# Side-chain swaps in a minibinder against a Kineosporia SgcJ/EcaC family oxidoreductase

The target is an SgcJ/EcaC family oxidoreductase from Kineosporia, possibly a single domain of it.

Target sequence: MEQTVETLSAVASRMGRAWNDGDAAGFFADFAEDGKLVEFEGTIGQGRQALVQAQTPLFETVLKGSRLVDSSVEFAEIVQPGVGIVHHRAVLLMAGETDPLPTRYLSQLYVLHWRDERWQIVALHNSRVLSFRSIAQLDALAG

Starting binder: SPSDLSPLEFDAFIDIAVYAAIADATGFYDKEKVRVDKRYLEKLSKRVTNKEASEKIDFTLGVLDELL

Every structure and outcome here comes from prediction, and none has been measured.

## L8E

L8E is predicted to destabilize the complex severely. Binder Leu8, in the first helix, rests against target Leu138. Glu8 meets target Gln137 instead, and the pose shifts, costing binder Pro7, Ala21 and Ala25 some of their contacts. A carboxylate is probably a poor partner for this nonpolar spot. The starting binder remains the baseline, the design that each new swap is made on and compared with.

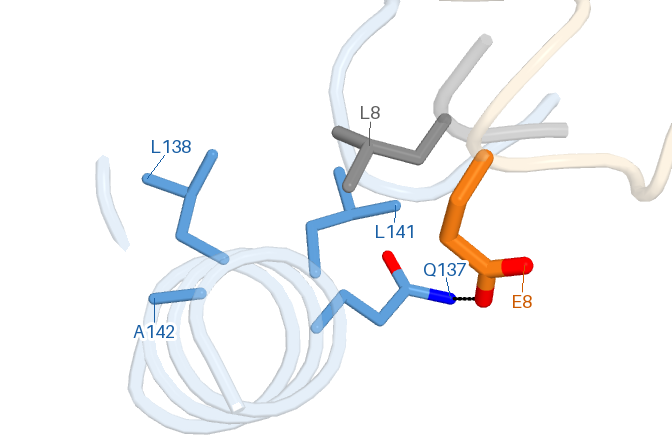
L8E beside target Gln137, Leu138, Leu141 and Ala142, with the old side chain gray, the new one orange and target residues blue. Throughout, dashed lines are the polar contacts of just the one model drawn; the description keeps to bonds found in a majority of the models.

## F13Y + A25L + T26I

This design is expected to reduce affinity sharply. In the baseline's first helix, Phe13 lies against target Val62, Ala25 meets target Gln53 and Ala54, and Thr26 grazes the target's Ile44–Gln46 strand. The variant has no reliable placement. Crowding at the helix end or a hydroxyl beside Val62 could be responsible, but the swaps cannot be separated.

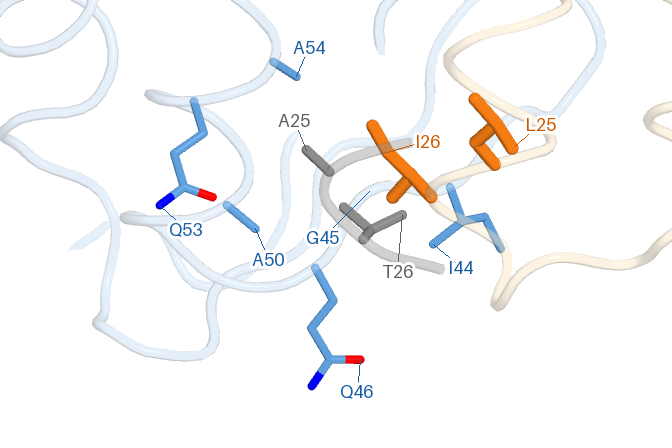
T26I and A25L laid onto the baseline pose, near target Ile44, Gly45, Gln46, Gln53 and Ala54.

## P7M + L8W + I14V

Together these swaps are predicted to be very damaging. Binder Met7 keeps proline's contact with target Leu101 but loses Leu141. Trp8 extends beyond target Leu138 to Pro102 and Leu141, while Val14 retains isoleucine's partners, target Val62 and Met94. Farther along, binder Ala21 loses target Ala54 and Ala25 loses Gln53. Extra bulk at one end of the helix may unseat the other.

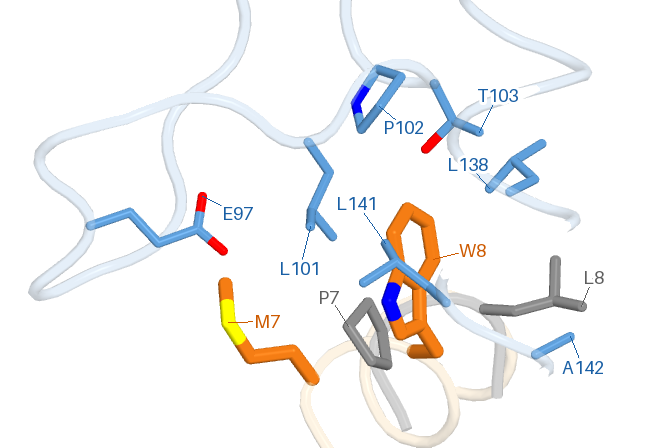
L8W and P7M near target Leu101, Pro102, Leu138 and Leu141.

## A17G

A17G is predicted to destabilize the complex greatly. The methyl of binder Ala17 sits against target Val62, whereas Gly17 only skims target Leu58. Binder Ala21 and Lys56 also lose contacts. Glycine removes a nonpolar contact and tends to weaken helices, and both effects may contribute.

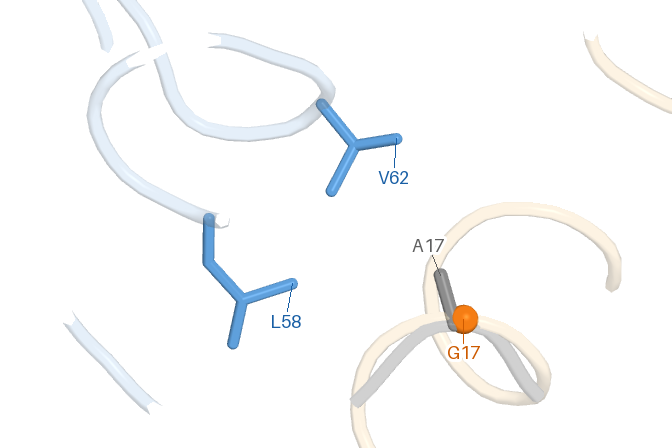
A17G with target Leu58 and Val62.

## S6L + D11P + D15L

A large loss of affinity is expected from this design. In the baseline, Asp11 hydrogen-bonds to target Thr103 and forms a salt bridge with Arg104, Asp15 pairs with target Arg128, and Ser6 brushes target Ala142. The variant cannot be docked with confidence. Removing both acids and putting proline inside a helix are plausible causes, though Leu6 may also contribute.

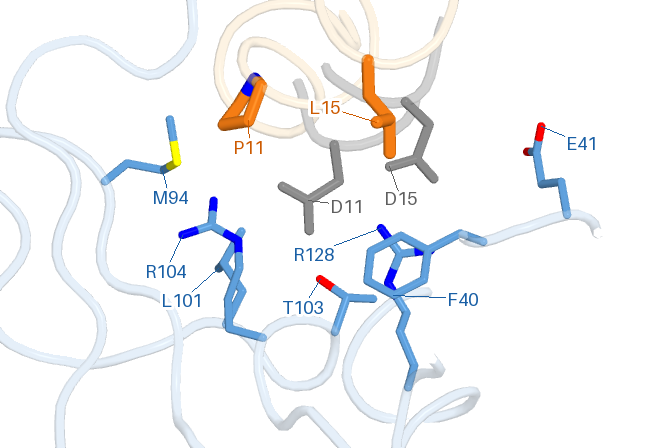
D11P and D15L laid onto the baseline pose, near target Glu41, Thr103, Arg104 and Arg128.

## S6M

S6M is predicted to be highly damaging. Binder Ser6, in the loop before the first helix, lightly touches target Ala142. Met6 finds no consistent partner, and binder Lys56 leaves target Thr61. These small changes do not explain so large an effect.

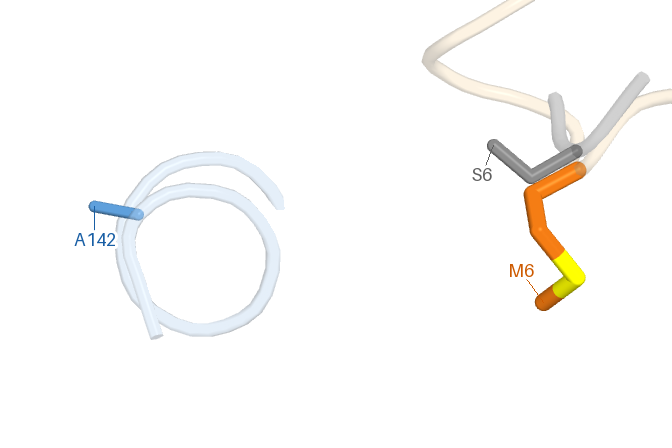
S6M beside target Ala142.

## S6W

S6W is also predicted to destabilize the complex severely. Serine's light touch on target Ala142 gives way to a model with no dependable pose. Serine often caps the start of a helix, a role that methionine and tryptophan fill poorly, so the cost may lie within the binder.

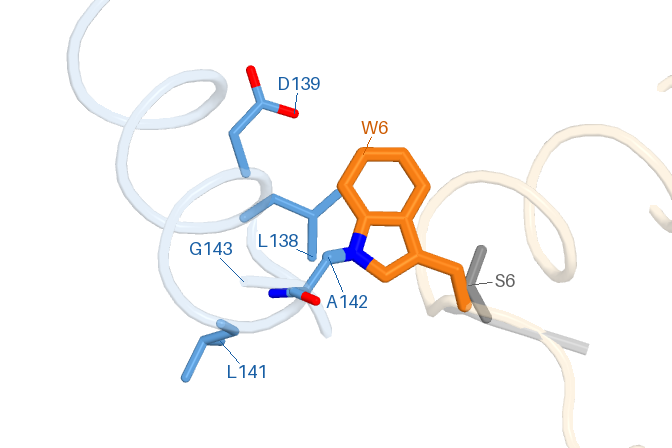
S6W near target Leu138, Leu141, Ala142 and Gly143.

## D11E

D11E is expected to enhance affinity. Binder Glu11 preserves aspartate's hydrogen bond to target Thr103 and salt bridge with Arg104. It adds a salt bridge with target Arg128 and lies against Leu101 and Arg104. The extra methylene seems to give the same charge enough reach for both arginines, outweighing a lost contact between binder Lys56 and target Thr61. This design becomes the baseline.

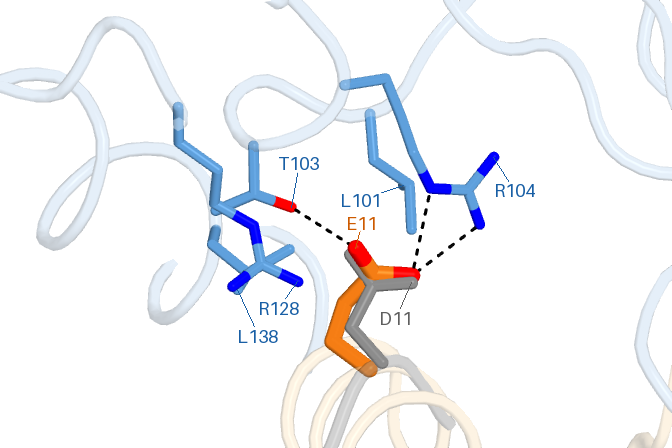
D11E among target Leu101, Thr103, Arg104 and Arg128.

## T26S + N50D

This pair is predicted to be very damaging. Binder Thr26 only grazes target Gly45, Gln46 and Ala50, and binder Asn50 sits in a loop without a regular target partner. The variant yields no trustworthy pose, and the old contacts do not reveal why.

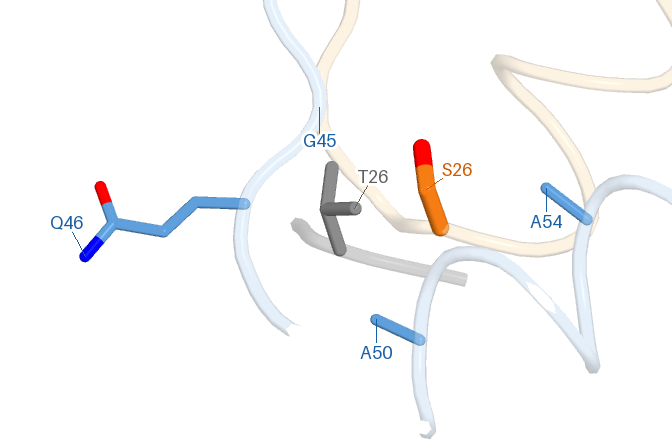
T26S near target Gly45, Gln46, Ala50 and Ala54.

## L8W + F10W + F28Y

These swaps are expected to reduce affinity. Binder Trp8 meets target Leu138 as leucine does. Tyr28, in a binder loop, keeps target Ile44 and adds contact with Thr43, including a backbone hydrogen bond. Trp10, however, loses the contact that Phe10 makes with target Met94. That loss may outweigh the gains, although Trp8 is also present in an earlier unfavorable design.

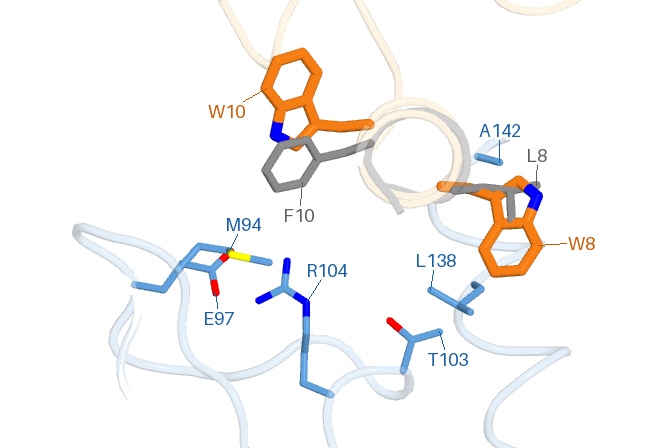
L8W and F10W near target Met94, Arg104 and Leu138.

## D30S + K56N

This design is predicted to destabilize the complex greatly. Binder Asp30 is a loop residue with no lasting target contact, and Lys56, in the third helix, just reaches target Thr61. After the swaps, the binder's placement is uncertain. Neither old residue does enough at the interface to explain this.

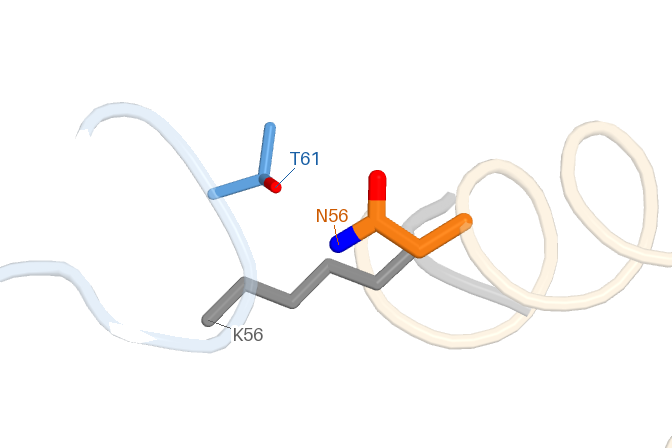
K56N beside target Thr61.

## P7L + A21M + K33H

A steep fall in affinity is expected here. In the baseline, Pro7 nestles among target Leu101, Leu138, Leu141 and Ala142, Ala21 meets target Ala54 and Leu58, and Lys33 forms a salt bridge with target Glu41. No credible pose emerges for the variant. Histidine is shorter than lysine and mostly neutral, so it probably gives up the bridge, but any of the swaps could be at fault.

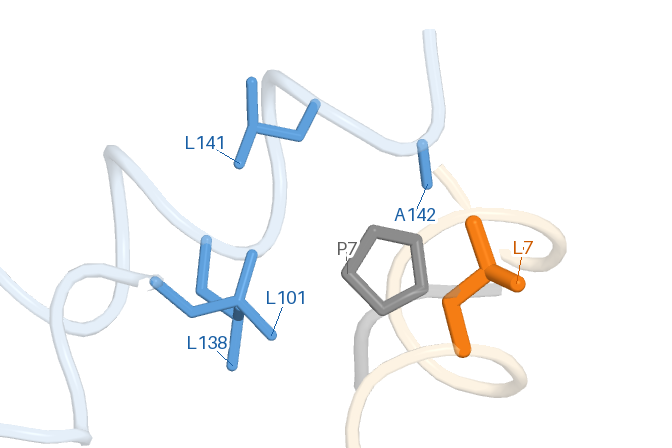
P7L laid onto the baseline pose, near target Leu101, Leu138, Leu141 and Ala142.

## P7K + L8H + T26V

This combination is predicted to be severely damaging. It replaces binder Pro7 and Leu8, which cover the nonpolar patch around target Leu138, with polar residues, and removes the hydroxyl of binder Thr26 near target Gly45. The model finds no convincing arrangement. As with L8E, polarity against that patch is a likely cause, though it is not isolated here.

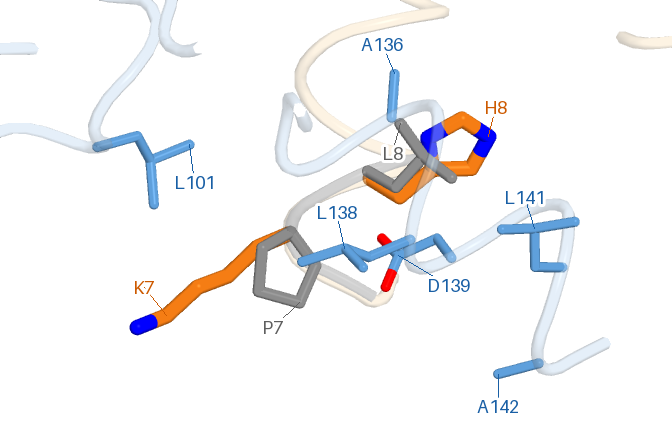
P7K and L8H near target Leu101, Leu138, Leu141 and Ala142.

## A21F + T26S + K56N

These swaps are predicted to stabilize the complex. Binder Phe21 keeps alanine's contacts with target Ala54 and Leu58 and extends to Pro57, a nonpolar surface well suited to a ring. Ser26 hydrogen-bonds to the backbone of target Ile44, where threonine only skims the strand, and Asn56 sits more firmly against target Thr61 than lysine does. Binder Val18 also gains target Glu39, and Ala25 gains Ala50.

T26S and K56N each appear earlier in unfavorable designs, so their effects may depend on the accompanying swaps. Phe21 is a tempting explanation for the gain, but it is never tested alone. All three swaps enter the baseline.

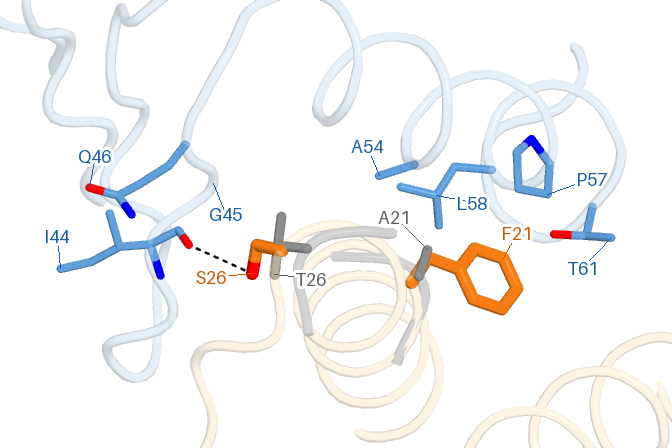
A21F and T26S with target Ile44, Gly45, Ala54, Pro57 and Leu58.

## A23S + Y29D

This pair is expected to reduce affinity drastically. Binder Ala23 makes only glancing contact with target Thr43, and loop residue Tyr29 has no stable target partner. The variant cannot be placed reliably. The contacts offer no explanation, though the swaps might disturb the binder's own fold.

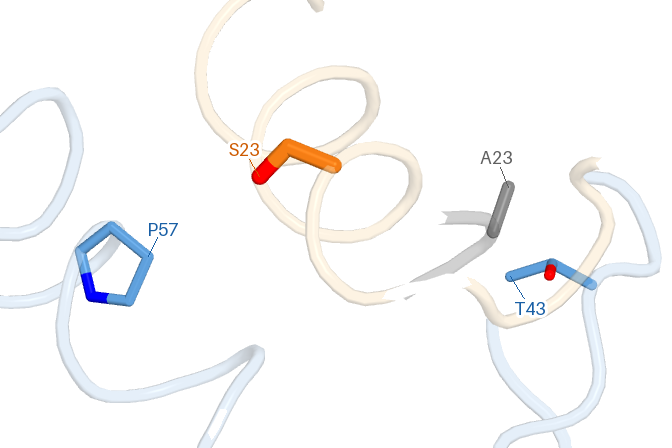
A23S laid onto the baseline pose, near target Thr43 and Pro57.

## Y19F + F59I

This design is predicted to be advantageous. Binder Tyr19 lies against target Glu41 and Thr43, while Phe19 keeps only Thr43. In the third helix, Phe59 brushes target Pro57 and Thr61, and Ile59 brushes only Thr61. Binder Ser26 gains contact with target Gly45. Shedding a hydroxyl or some bulk may let the binder settle, but the contacts do not clearly account for the gain. Both swaps join the baseline.

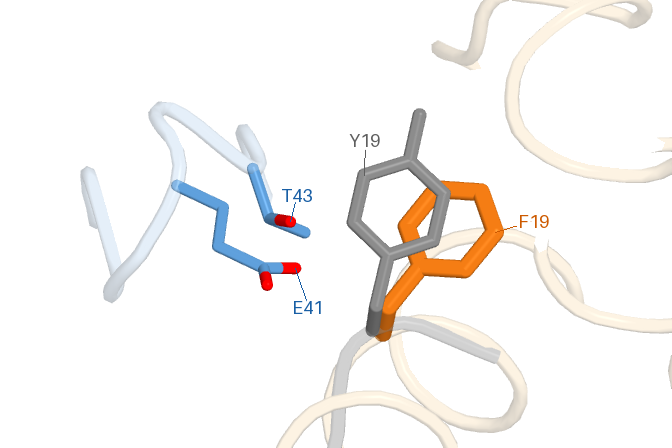
Y19F beside target Glu41 and Thr43.

## P7L + A23S + D58E

These swaps are predicted to destabilize the complex. Binder Leu7 keeps proline's contacts with target Leu101 and Leu141, Ser23 gains a faint touch on target Thr43, and Glu58, like Asp58, has no regular target partner. Elsewhere, binder Glu11 loses its salt bridge with target Arg128, which may explain the decline. The baseline is unchanged.

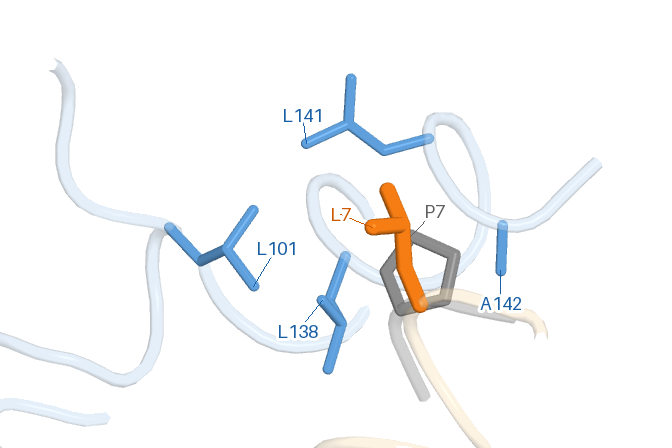
P7L near target Leu101, Leu138, Leu141 and Ala142.

## What the predictions favor

The best design carries D11E + Y19F + A21F + T26S + K56N + F59I. Its interface is modelled with confidence, and it is predicted to be far more favorable than the start.

Final binder: SPSDLSPLEFEAFIDIAVFAFIADASGFYDKEKVRVDKRYLEKLSKRVTNKEASENIDITLGVLDELL

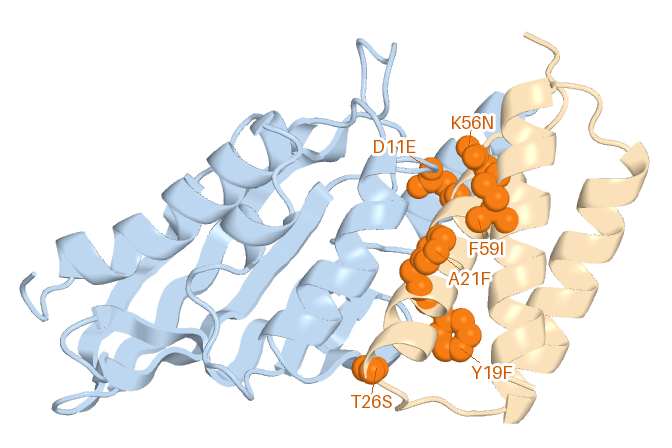
The whole final complex, with the target pale blue, the binder pale orange and side chains that differ from the start as orange spheres.

The binder's first helix carries most of the interface. At its start, the predictions favor Ser6, followed by nonpolar Pro7 and Leu8 near target Leu101, Leu138 and Leu141. Binder Phe10, Phe13, Ile14, Ala17 and Val18 cover target Met94, Val62 and Leu58 with nonpolar side chains.

Acids at binder positions 11 and 15 face target Arg104 and Arg128. Glutamate at 11, long enough to reach both, is the only predicted gain traced to a single swap. Binder Lys33 supplies a positive partner for target Glu41.

Farther along, the favored design has Phe19 against target Thr43, Phe21 across target Ala54, Pro57 and Leu58, a small Ala25, and Ser26 hydrogen-bonded to the target backbone. Binder Asn56 meets target Thr61. The swaps in this region are supported only in combination.

The predictions argue against large side chains at binder position 6, glutamate at 8 and glycine at 17. Less directly, they discourage replacing Pro7, enlarging Phe10 or removing the charges that pair with the target's arginines and Glu41.